# Tuning a helical minibinder against a bacterial molybdenum cofactor carrier

The starting design is a 63-residue minibinder that lays two helices against its target, a bacterial molybdenum cofactor carrier.

Target sequence: MSLPVKIVSGGQTGVDRGALDAALDSGWSCGGWCPAGRAAEDGPIPQRYPLQSTSEPDPSVRTRRNVEDSDGTLILCVAEPTGGTALTAAICRQLGRPCLIIDAGILSAENAAAQARRFLTRHGVRVLNVAGPRESGWPGGHEYARKVVRALLRATSGGSA

Starting binder sequence: MSELQEKILDRLAEAAEIFEDISLDLKDLREEEPGKAKEISKLIRKAKEGKSIARIMFQFVAD

The two are predicted to dock like this:
Amino acid sequence: MSLPVKIVSGGQTGVDRGALDAALDSGWSCGGWCPAGRAAEDGPIPQRYPLQSTSEPDPSVRTRRNVEDSDGTLILCVAEPTGGTALTAAICRQLGRPCLIIDAGILSAENAAAQARRFLTRHGVRVLNVAGPRESGWPGGHEYARKVVRALLRATSGGSA
Amino acid sequence: MSELQEKILDRLAEAAEIFEDISLDLKDLREEEPGKAKEISKLIRKAKEGKSIARIMFQFVAD
């Protein structure tokens, strides 16, 4: 209902990895698409992350797949999305998928989670894609995303069955 | 949290989403109306300000 049944992300450092870490630590279903070779800023994505790789090294392909395979996208960033994060937002608009963009400079992780829950309810989101900058582009983004998703998943005990 | 606080938070979350949508639609309008681009850019900034205000209010009321 108001909780997602699955968290998906691209597996990159920063926001992606923080979201996946929160899901794994909470015992929540997670997955998503990553680039060919499981490429990420810190080397190949560890196998503990249950991601499928595309046949393409270009991250934009996995980004589109993750939006297509989800019901809505949560973007976490500072101020405005840039680079690959802005591409995610553009793909959401192109595909008509709901997209919520949170500025970490305005909302605490707890209140970002509270707003995200309202987003999930308003748009009927069951599979939630989470996106944002890699860690080099936003030092601390991994931890913010981990806190947001952990808080989101704690809001009820009735999630995945 | 009170029923009134929840109602306010719901409206603020929705308002932030509406302002985001307005800003995106205005960007499309700017491409369609190049002769008005400067004035439309001012409206885009106002829509972004509205989004930020709704989010700041959300943070305050939720705390």
């Amino acid at each position: 209902m108001s909780l997602p049944v699955k968290i998906v992300s691209g597996g990159q450092t920063g926001v992606d990895r923080g979201a996946l870490d929160a899901a794994l630590d909470s015992g929540w279903s997670c997955g998503g698409w990553c680039p060919a070779g499981r490429a990420a800023e810190d080397g190949p994505i560890p196998q503990r992350y249950p991601l499928q790789s595309t046949s393409e090294p270009d991250p934009s392909v996995r980004t589109r797949r993750n939006v297509e395979d989800s019901d809505g996208t949560l973007i976490l960033c500072v101020a405005e999305p840039t680079g690959g994060t802005a591409l995610t937002a553009a793909i959401c608009r192109q595909l008509g998928r709901p997209c919520l963009i949170i500025d970490a400079g305005i909302l605490s992780a707890e209140n970002a989670a509270a707003q995200a829950r309202r987003f999930l309810t308003r748009h009927g989101v069951r599979v939630l894609n989470v996106a944002g900058p890699r860690e080099s582009g936003w030092p601390g983004g991994h931890e913010y995303a981990r806190k947001v998703v952990r808080a989101l998943l704690r809001a009820t005990s009735g999630g995945s069955a | 949290m009170s029923e009134l606080q929840e109602k306010i938070l719901d409206r603020l979350a929705e308002a932030a989403e509406i302002f985001e949508d307005i800003s995106l639609d205005l960007k499309d309008l700017r491409e369609e109306e190049p002769g008005k681009a400067k004035e439309i850019s001012k409206l885009i900034r106002k829509a972004k300000e509205g989004k930020s205000i709704a989010r700041i209010m959300f943070q305050f009321v939720a705390d």

Binder helix 1 runs past a series of target arginines. Its E6 and D10 form salt bridges with R118, which L9 and A13 also touch. Binder E17 pairs with target R122, while L24, D25 and D28 gather around target R93. On helix 2, binder R55 reaches the backbone of a target strand at I101, F58 rests against the target helix bearing N111 and Q115, and Q59 meets the neighboring loop.

All structures and changes in binding described here come from calculation, not experiment. Each round mutates the template, meaning the best design so far.

## Round 1: E20Q

E20Q brings a predicted gain over the starting design. The glutamate on binder helix 1 only grazes target I101. Glutamine lies against that residue and hydrogen-bonds to the strand backbone at C99 and I101, while binder E17 picks up contact with target L100. An amide can donate hydrogen bonds as well as accept them, which probably suits exposed backbone better than a carboxylate does. E20Q enters the template.

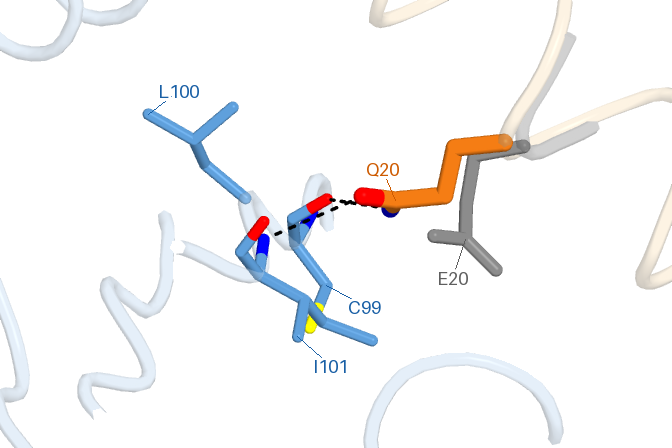
E20Q beside target C99, L100 and I101, with the old side chain in gray, the new one in orange and target residues in blue. Each close-up shows one of several predicted models, with close polar atoms joined by dashes; the text follows the consensus of the predictions, so the two can differ.

## Round 2: I56L

I56L scores about level with the template. On binder helix 2, isoleucine makes marginal contact with I106 in a target loop, and leucine meets it more fully. The closer fit between these hydrophobic side chains yields no clear predicted benefit, so I56 stays.

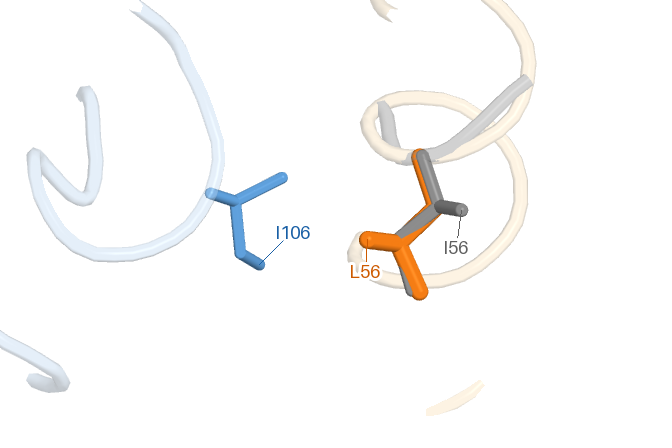
I56L and target I106.

## Round 3: K51L

K51L is disfavored by the calculation. The lysine on binder helix 2 just reaches target I101, whereas leucine finds no lasting partner, and the binder shifts. New contacts appear, including a hydrogen bond from binder K27 to the backbone of target P81. However, binder A13 leaves target Q115, and binder E17 loses its close fit against target L100 and R122. The cost may lie in this rearrangement, and K51 is kept.

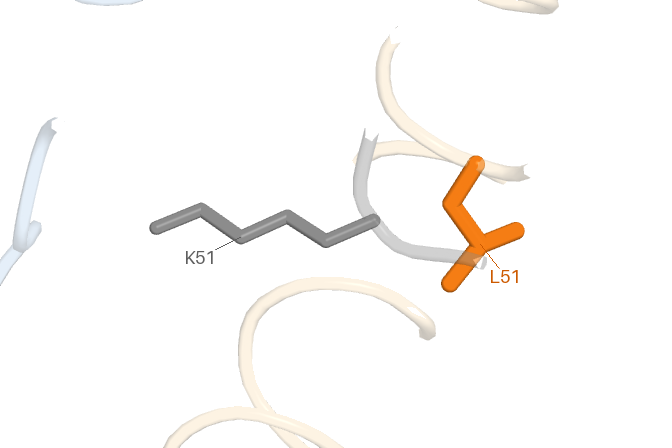
K51L, with the earlier binder laid onto the new pose and no target residue near enough to draw.

## Round 4: D10S

D10S produces a large predicted loss. The aspartate on binder helix 1 forms a salt bridge with target R118, a pairing that short, neutral serine cannot make. The variant cannot be placed reliably on the target, so its contacts are unknown, although the missing charge is a plausible cause. The template retains D10.

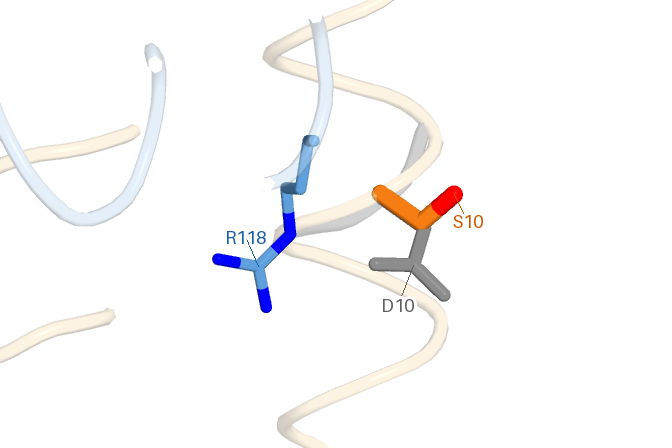
D10S near target R118, with the variant laid onto the earlier design's pose.

## Round 5: Q59F

With Q59F, the design ranks worse than the template. Near the end of binder helix 2, glutamine lies against target L107 and N111 and hydrogen-bonds to N111 and the backbone of S108. Phenylalanine keeps only a nonpolar contact with N111, and contacts along helix 1 also rearrange. The ring apparently fails to make up for the amide's polar interactions, so Q59 remains.

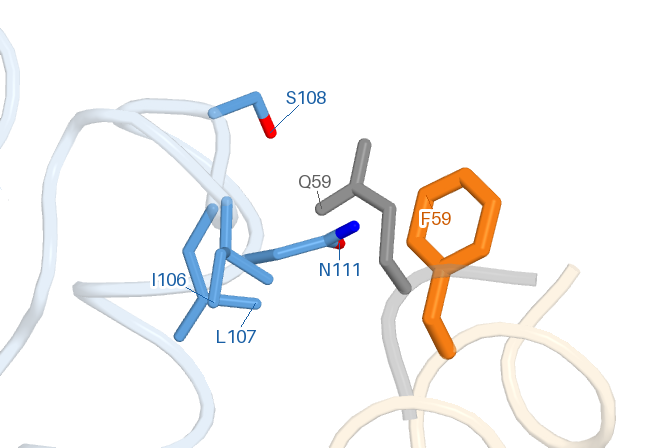
Q59F among target I106, L107, S108 and N111.

## Round 6: E14D

E14D leaves predicted binding essentially unchanged. The glutamate on binder helix 1 sits at the fringe of target R122, and the shorter aspartate forms a salt bridge with it. Both put a negative charge near the arginine, which may matter more than the exact geometry. The mutation is not carried forward.

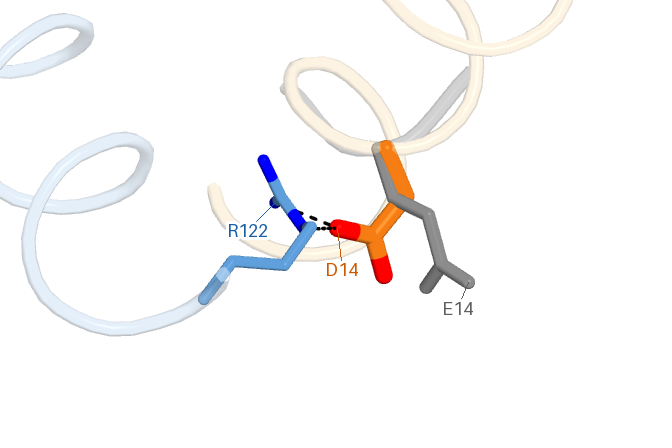
E14D next to target R122.

## Round 7: K46M

K46M is computed to be neutral. Neither lysine nor methionine at this position on binder helix 2 makes sustained contact with the target, consistent with the lack of an effect. The template keeps K46.

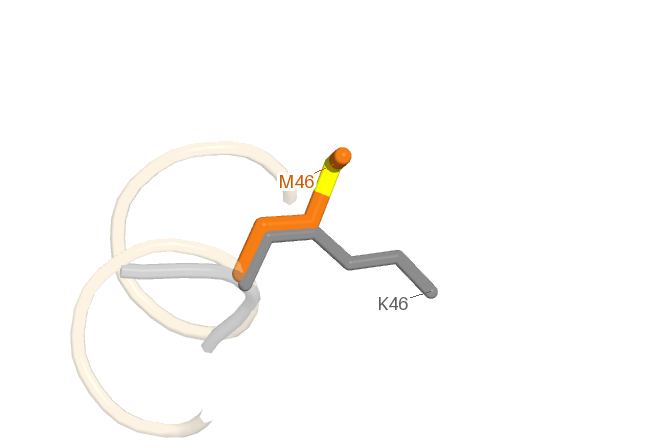
K46M, with no target residue close enough to be shown.

## Round 8: L9Y

L9Y scores far below the template. Leucine on binder helix 1 rests against target R118, and so does tyrosine, so the contacts do not explain the result. One possibility is that the bulky ring is hard to accommodate where several binder side chains converge on the same arginine. L9 stays.

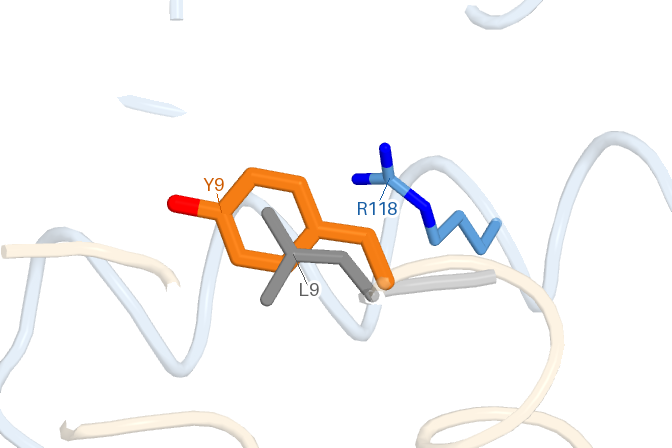
L9Y alongside target R118.

## Round 9: E17I

E17I is computed to be strongly unfavorable. From the middle of binder helix 1, glutamate contacts target L100, lies along R122 in a salt bridge, and hydrogen-bonds to H123. Isoleucine preserves only the L100 contact. This part of the target seems to need a charged, polar tip that a hydrocarbon side chain cannot supply, and E17 is retained.

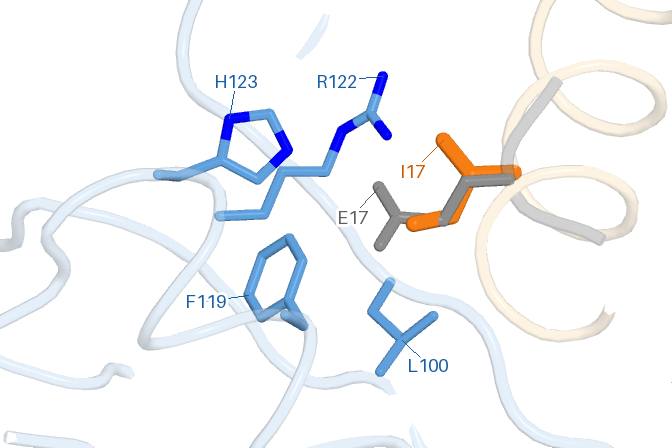
E17I with target L100, F119, R122 and H123.

## Round 10: E17V

E17V ranks far worse than the template. Like isoleucine, valine cannot reproduce the glutamate's salt bridge to target R122 or its hydrogen bond to H123, and here no dependable bound arrangement emerges. Both replacements also branch at the beta carbon, which tends to destabilize helices, so that effect may add to the loss of polar contacts. The template is unchanged.

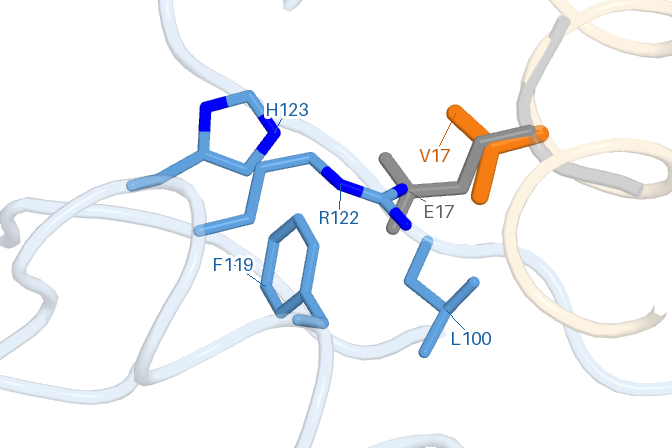
E17V with target L100, F119, R122 and H123.

## Round 11: E14N

The calculation strongly disfavors E14N. Glutamate and asparagine both merely brush target R122, so the contacts alone offer no explanation. Round 6 supplies a useful comparison: aspartate, almost the same size as asparagine, is tolerated. Together the variants suggest that binder position 14 needs a negative charge more than a particular length. E14 stays.

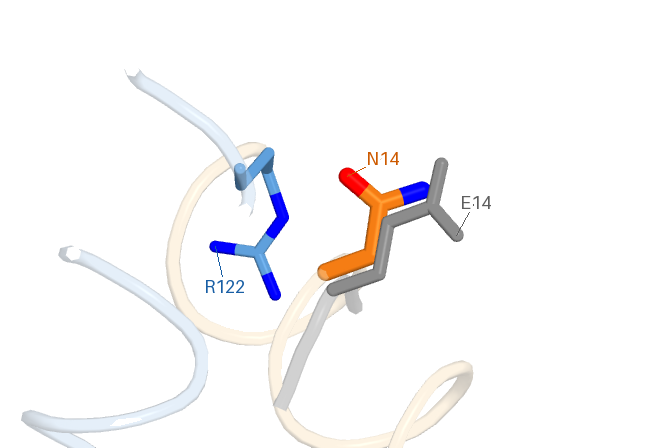
E14N next to target R122.

## Round 12: E6K

E6K gives a predicted loss. The glutamate early in binder helix 1 forms a salt bridge with target R118, while lysine hardly reaches it. Reversing the charge removes an attraction and may introduce repulsion, so the template keeps E6.

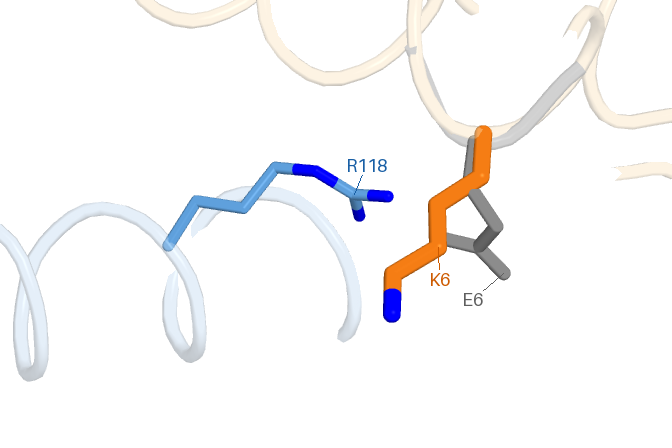
E6K and target R118.

## Round 13: L24F

L24F scores above the template. Leucine on binder helix 1 leans on target R93. Phenylalanine maintains that contact and also reaches I101, spanning a target helix and the nearby strand. The larger, flat side chain probably helps by covering more nonpolar surface. L24F joins E20Q in the template.

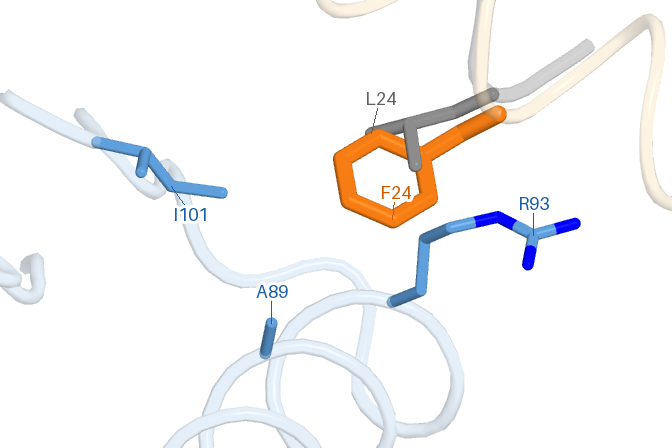
L24F among target A89, R93 and I101.

## Round 14: Q59R

Q59R ranks about the same as the template. Arginine gives up the glutamine's contacts with target L107, S108 and N111 and instead hydrogen-bonds to the backbone of I106. Binder F58 also loses touch with target N111. Set beside Q59F, this suggests that a hydrogen bond to the target loop is useful and can be made in more than one way. Q59 is kept.

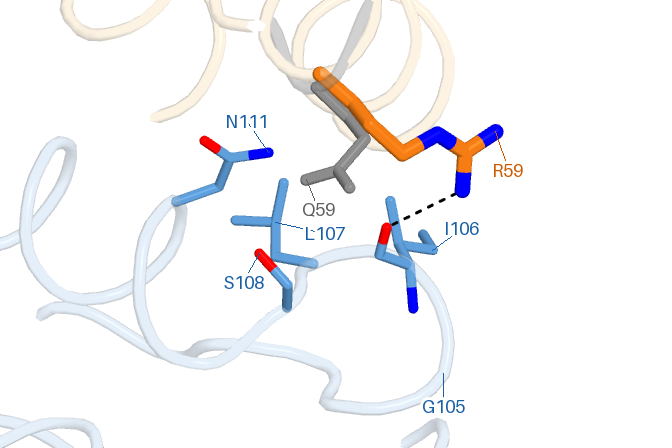
Q59R beside target G105, I106, L107, S108 and N111.

## Round 15: R55Q

R55Q produces a large predicted gain. Arginine on binder helix 2 lies against target L107 and Q115 and hydrogen-bonds to Q115 and the I101 backbone. Glutamine keeps those hydrogen bonds and the L107 contact, and adds a hydrogen bond to the backbone of target D103. Elsewhere, binder K48 regains a salt bridge with target E80 seen in the starting design, and binder K51 and F58 settle against target I101 and L107, respectively. Binder E17 leaves target L100.

The compact amide probably matches the strand better and lets helix 2 seat more snugly. Removing a positive charge near an arginine-rich surface may also help. The template now carries E20Q/L24F/R55Q.

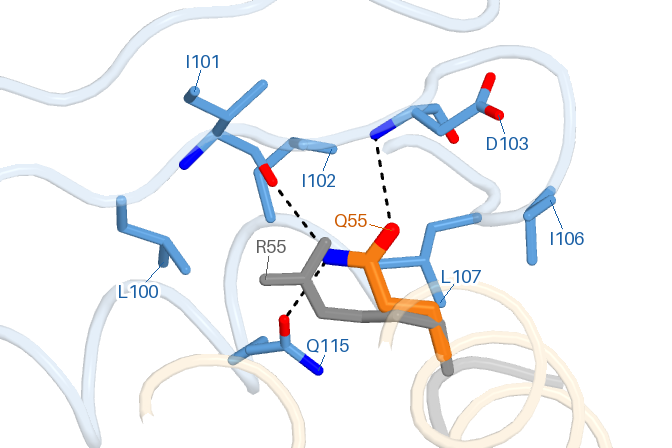
R55Q with target L100 through D103, I106, L107 and Q115.

## Round 16: F24Y

F24Y makes no appreciable difference to predicted binding. In the current template, binder F24 touches target A89, R93 and I101, and tyrosine meets the same residues. The aromatic ring appears to be the useful feature, with the hydroxyl adding little. F24 remains.

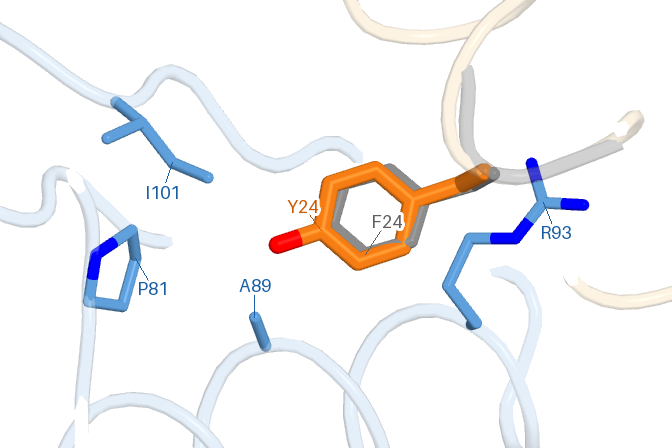
F24Y among target P81, A89, R93 and I101.

## Round 17: S52A

The calculation is indifferent to S52A. Serine and alanine on binder helix 2 both make only glancing contact with target I106, which suggests that the serine hydroxyl contributes little to the interface. The template keeps S52.

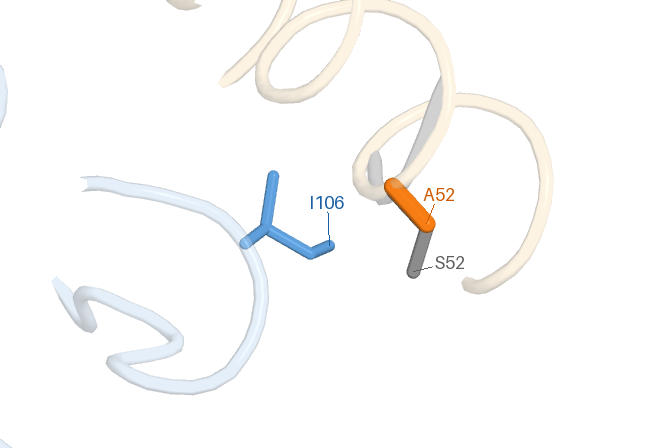
S52A near target I106.

## Round 18: F58R

F58R is strongly disfavored by the calculation. The phenylalanine on binder helix 2 nestles among target L107, N111, A114, Q115 and R118, and arginine retains only L107 and Q115. Helix 1 is affected too: binder E6 loses its salt bridge to target R118, L9 leaves the same arginine, and A13 parts from target Q115. A flexible cation probably fills the ring's place poorly and may repel R118. F58 stays.

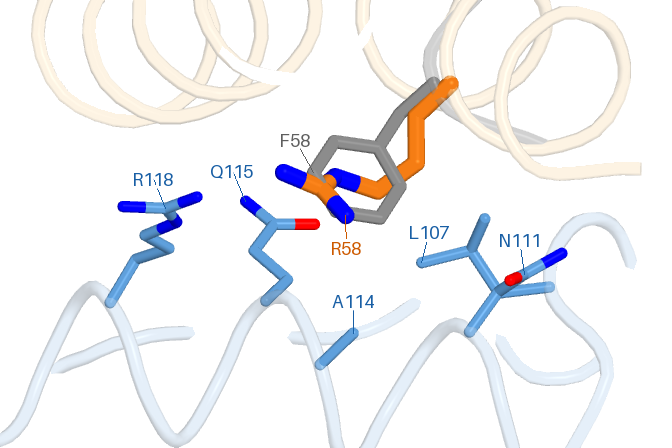
F58R with target L107, N111, A114, Q115 and R118.

## Round 19: D28E

D28E scores on a par with the template. Either acid on binder helix 1 forms a salt bridge with target R93, whose flexible side chain can presumably accommodate the difference in length. D28 is retained.

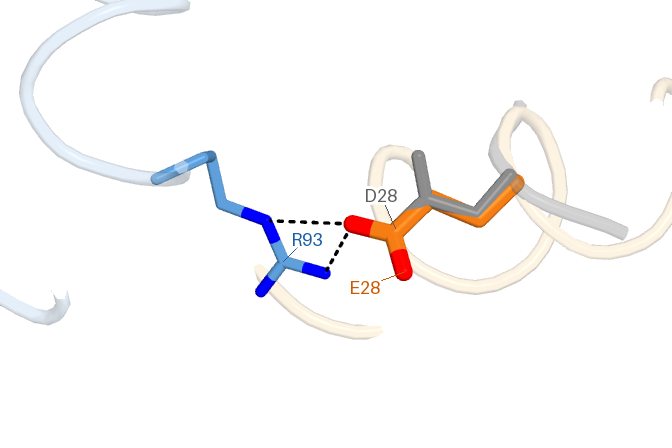
D28E and target R93.

## The resulting design

The best design is E20Q/L24F/R55Q. It ranks far better than the starting design in predicted binding, and its interface is modelled with confidence.

Final binder sequence: MSELQEKILDRLAEAAEIFQDISFDLKDLREEEPGKAKEISKLIRKAKEGKSIAQIMFQFVAD

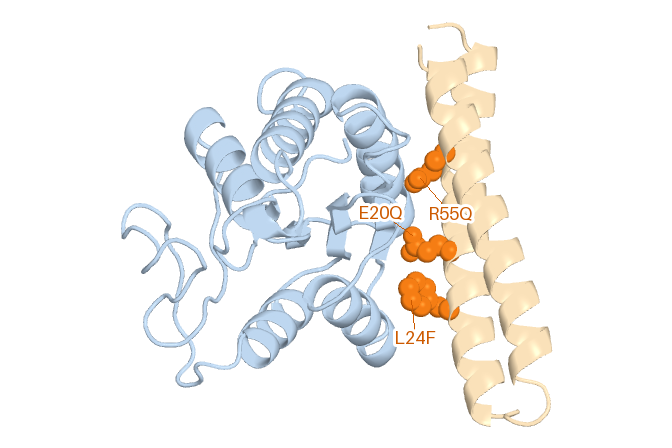
The whole complex, with the target in pale blue, the binder in pale orange and the side chains of E20Q/L24F/R55Q as orange spheres.

## What this target wants from a binder

The predictions favor neutral amides facing the exposed backbone of the target strand from C99 to D103. Glutamines at binder positions 20 and 55 approach it from separate helices, and each scores above the charged residue it replaces. At the adjoining target loop, binder position 59 does better with a hydrogen-bonding side chain, glutamine or arginine, than with phenylalanine.

Opposite the target's arginines, the predictions favor acids: binder E6 and D10 for R118, and E17 together with either acid at position 14 for R122. Binder D25 and D28 pair with target R93, although the need for their charge is untested.

Nonpolar side chains are favored where their shape fits. Binder position 24 suits an aromatic ring between target R93 and I101, position 58 suits phenylalanine against the target helix around A114, and position 9 prefers leucine to tyrosine. The mutations tried at binder positions 46, 52 and 56 make little difference.

The calculations argue against removing or reversing the binder's negative charges near target R118 and R122, placing arginine at position 58, or enlarging L9 to tyrosine. They also favor lysine over leucine at binder position 51, where a residue with little apparent contact can still influence how the whole binder sits.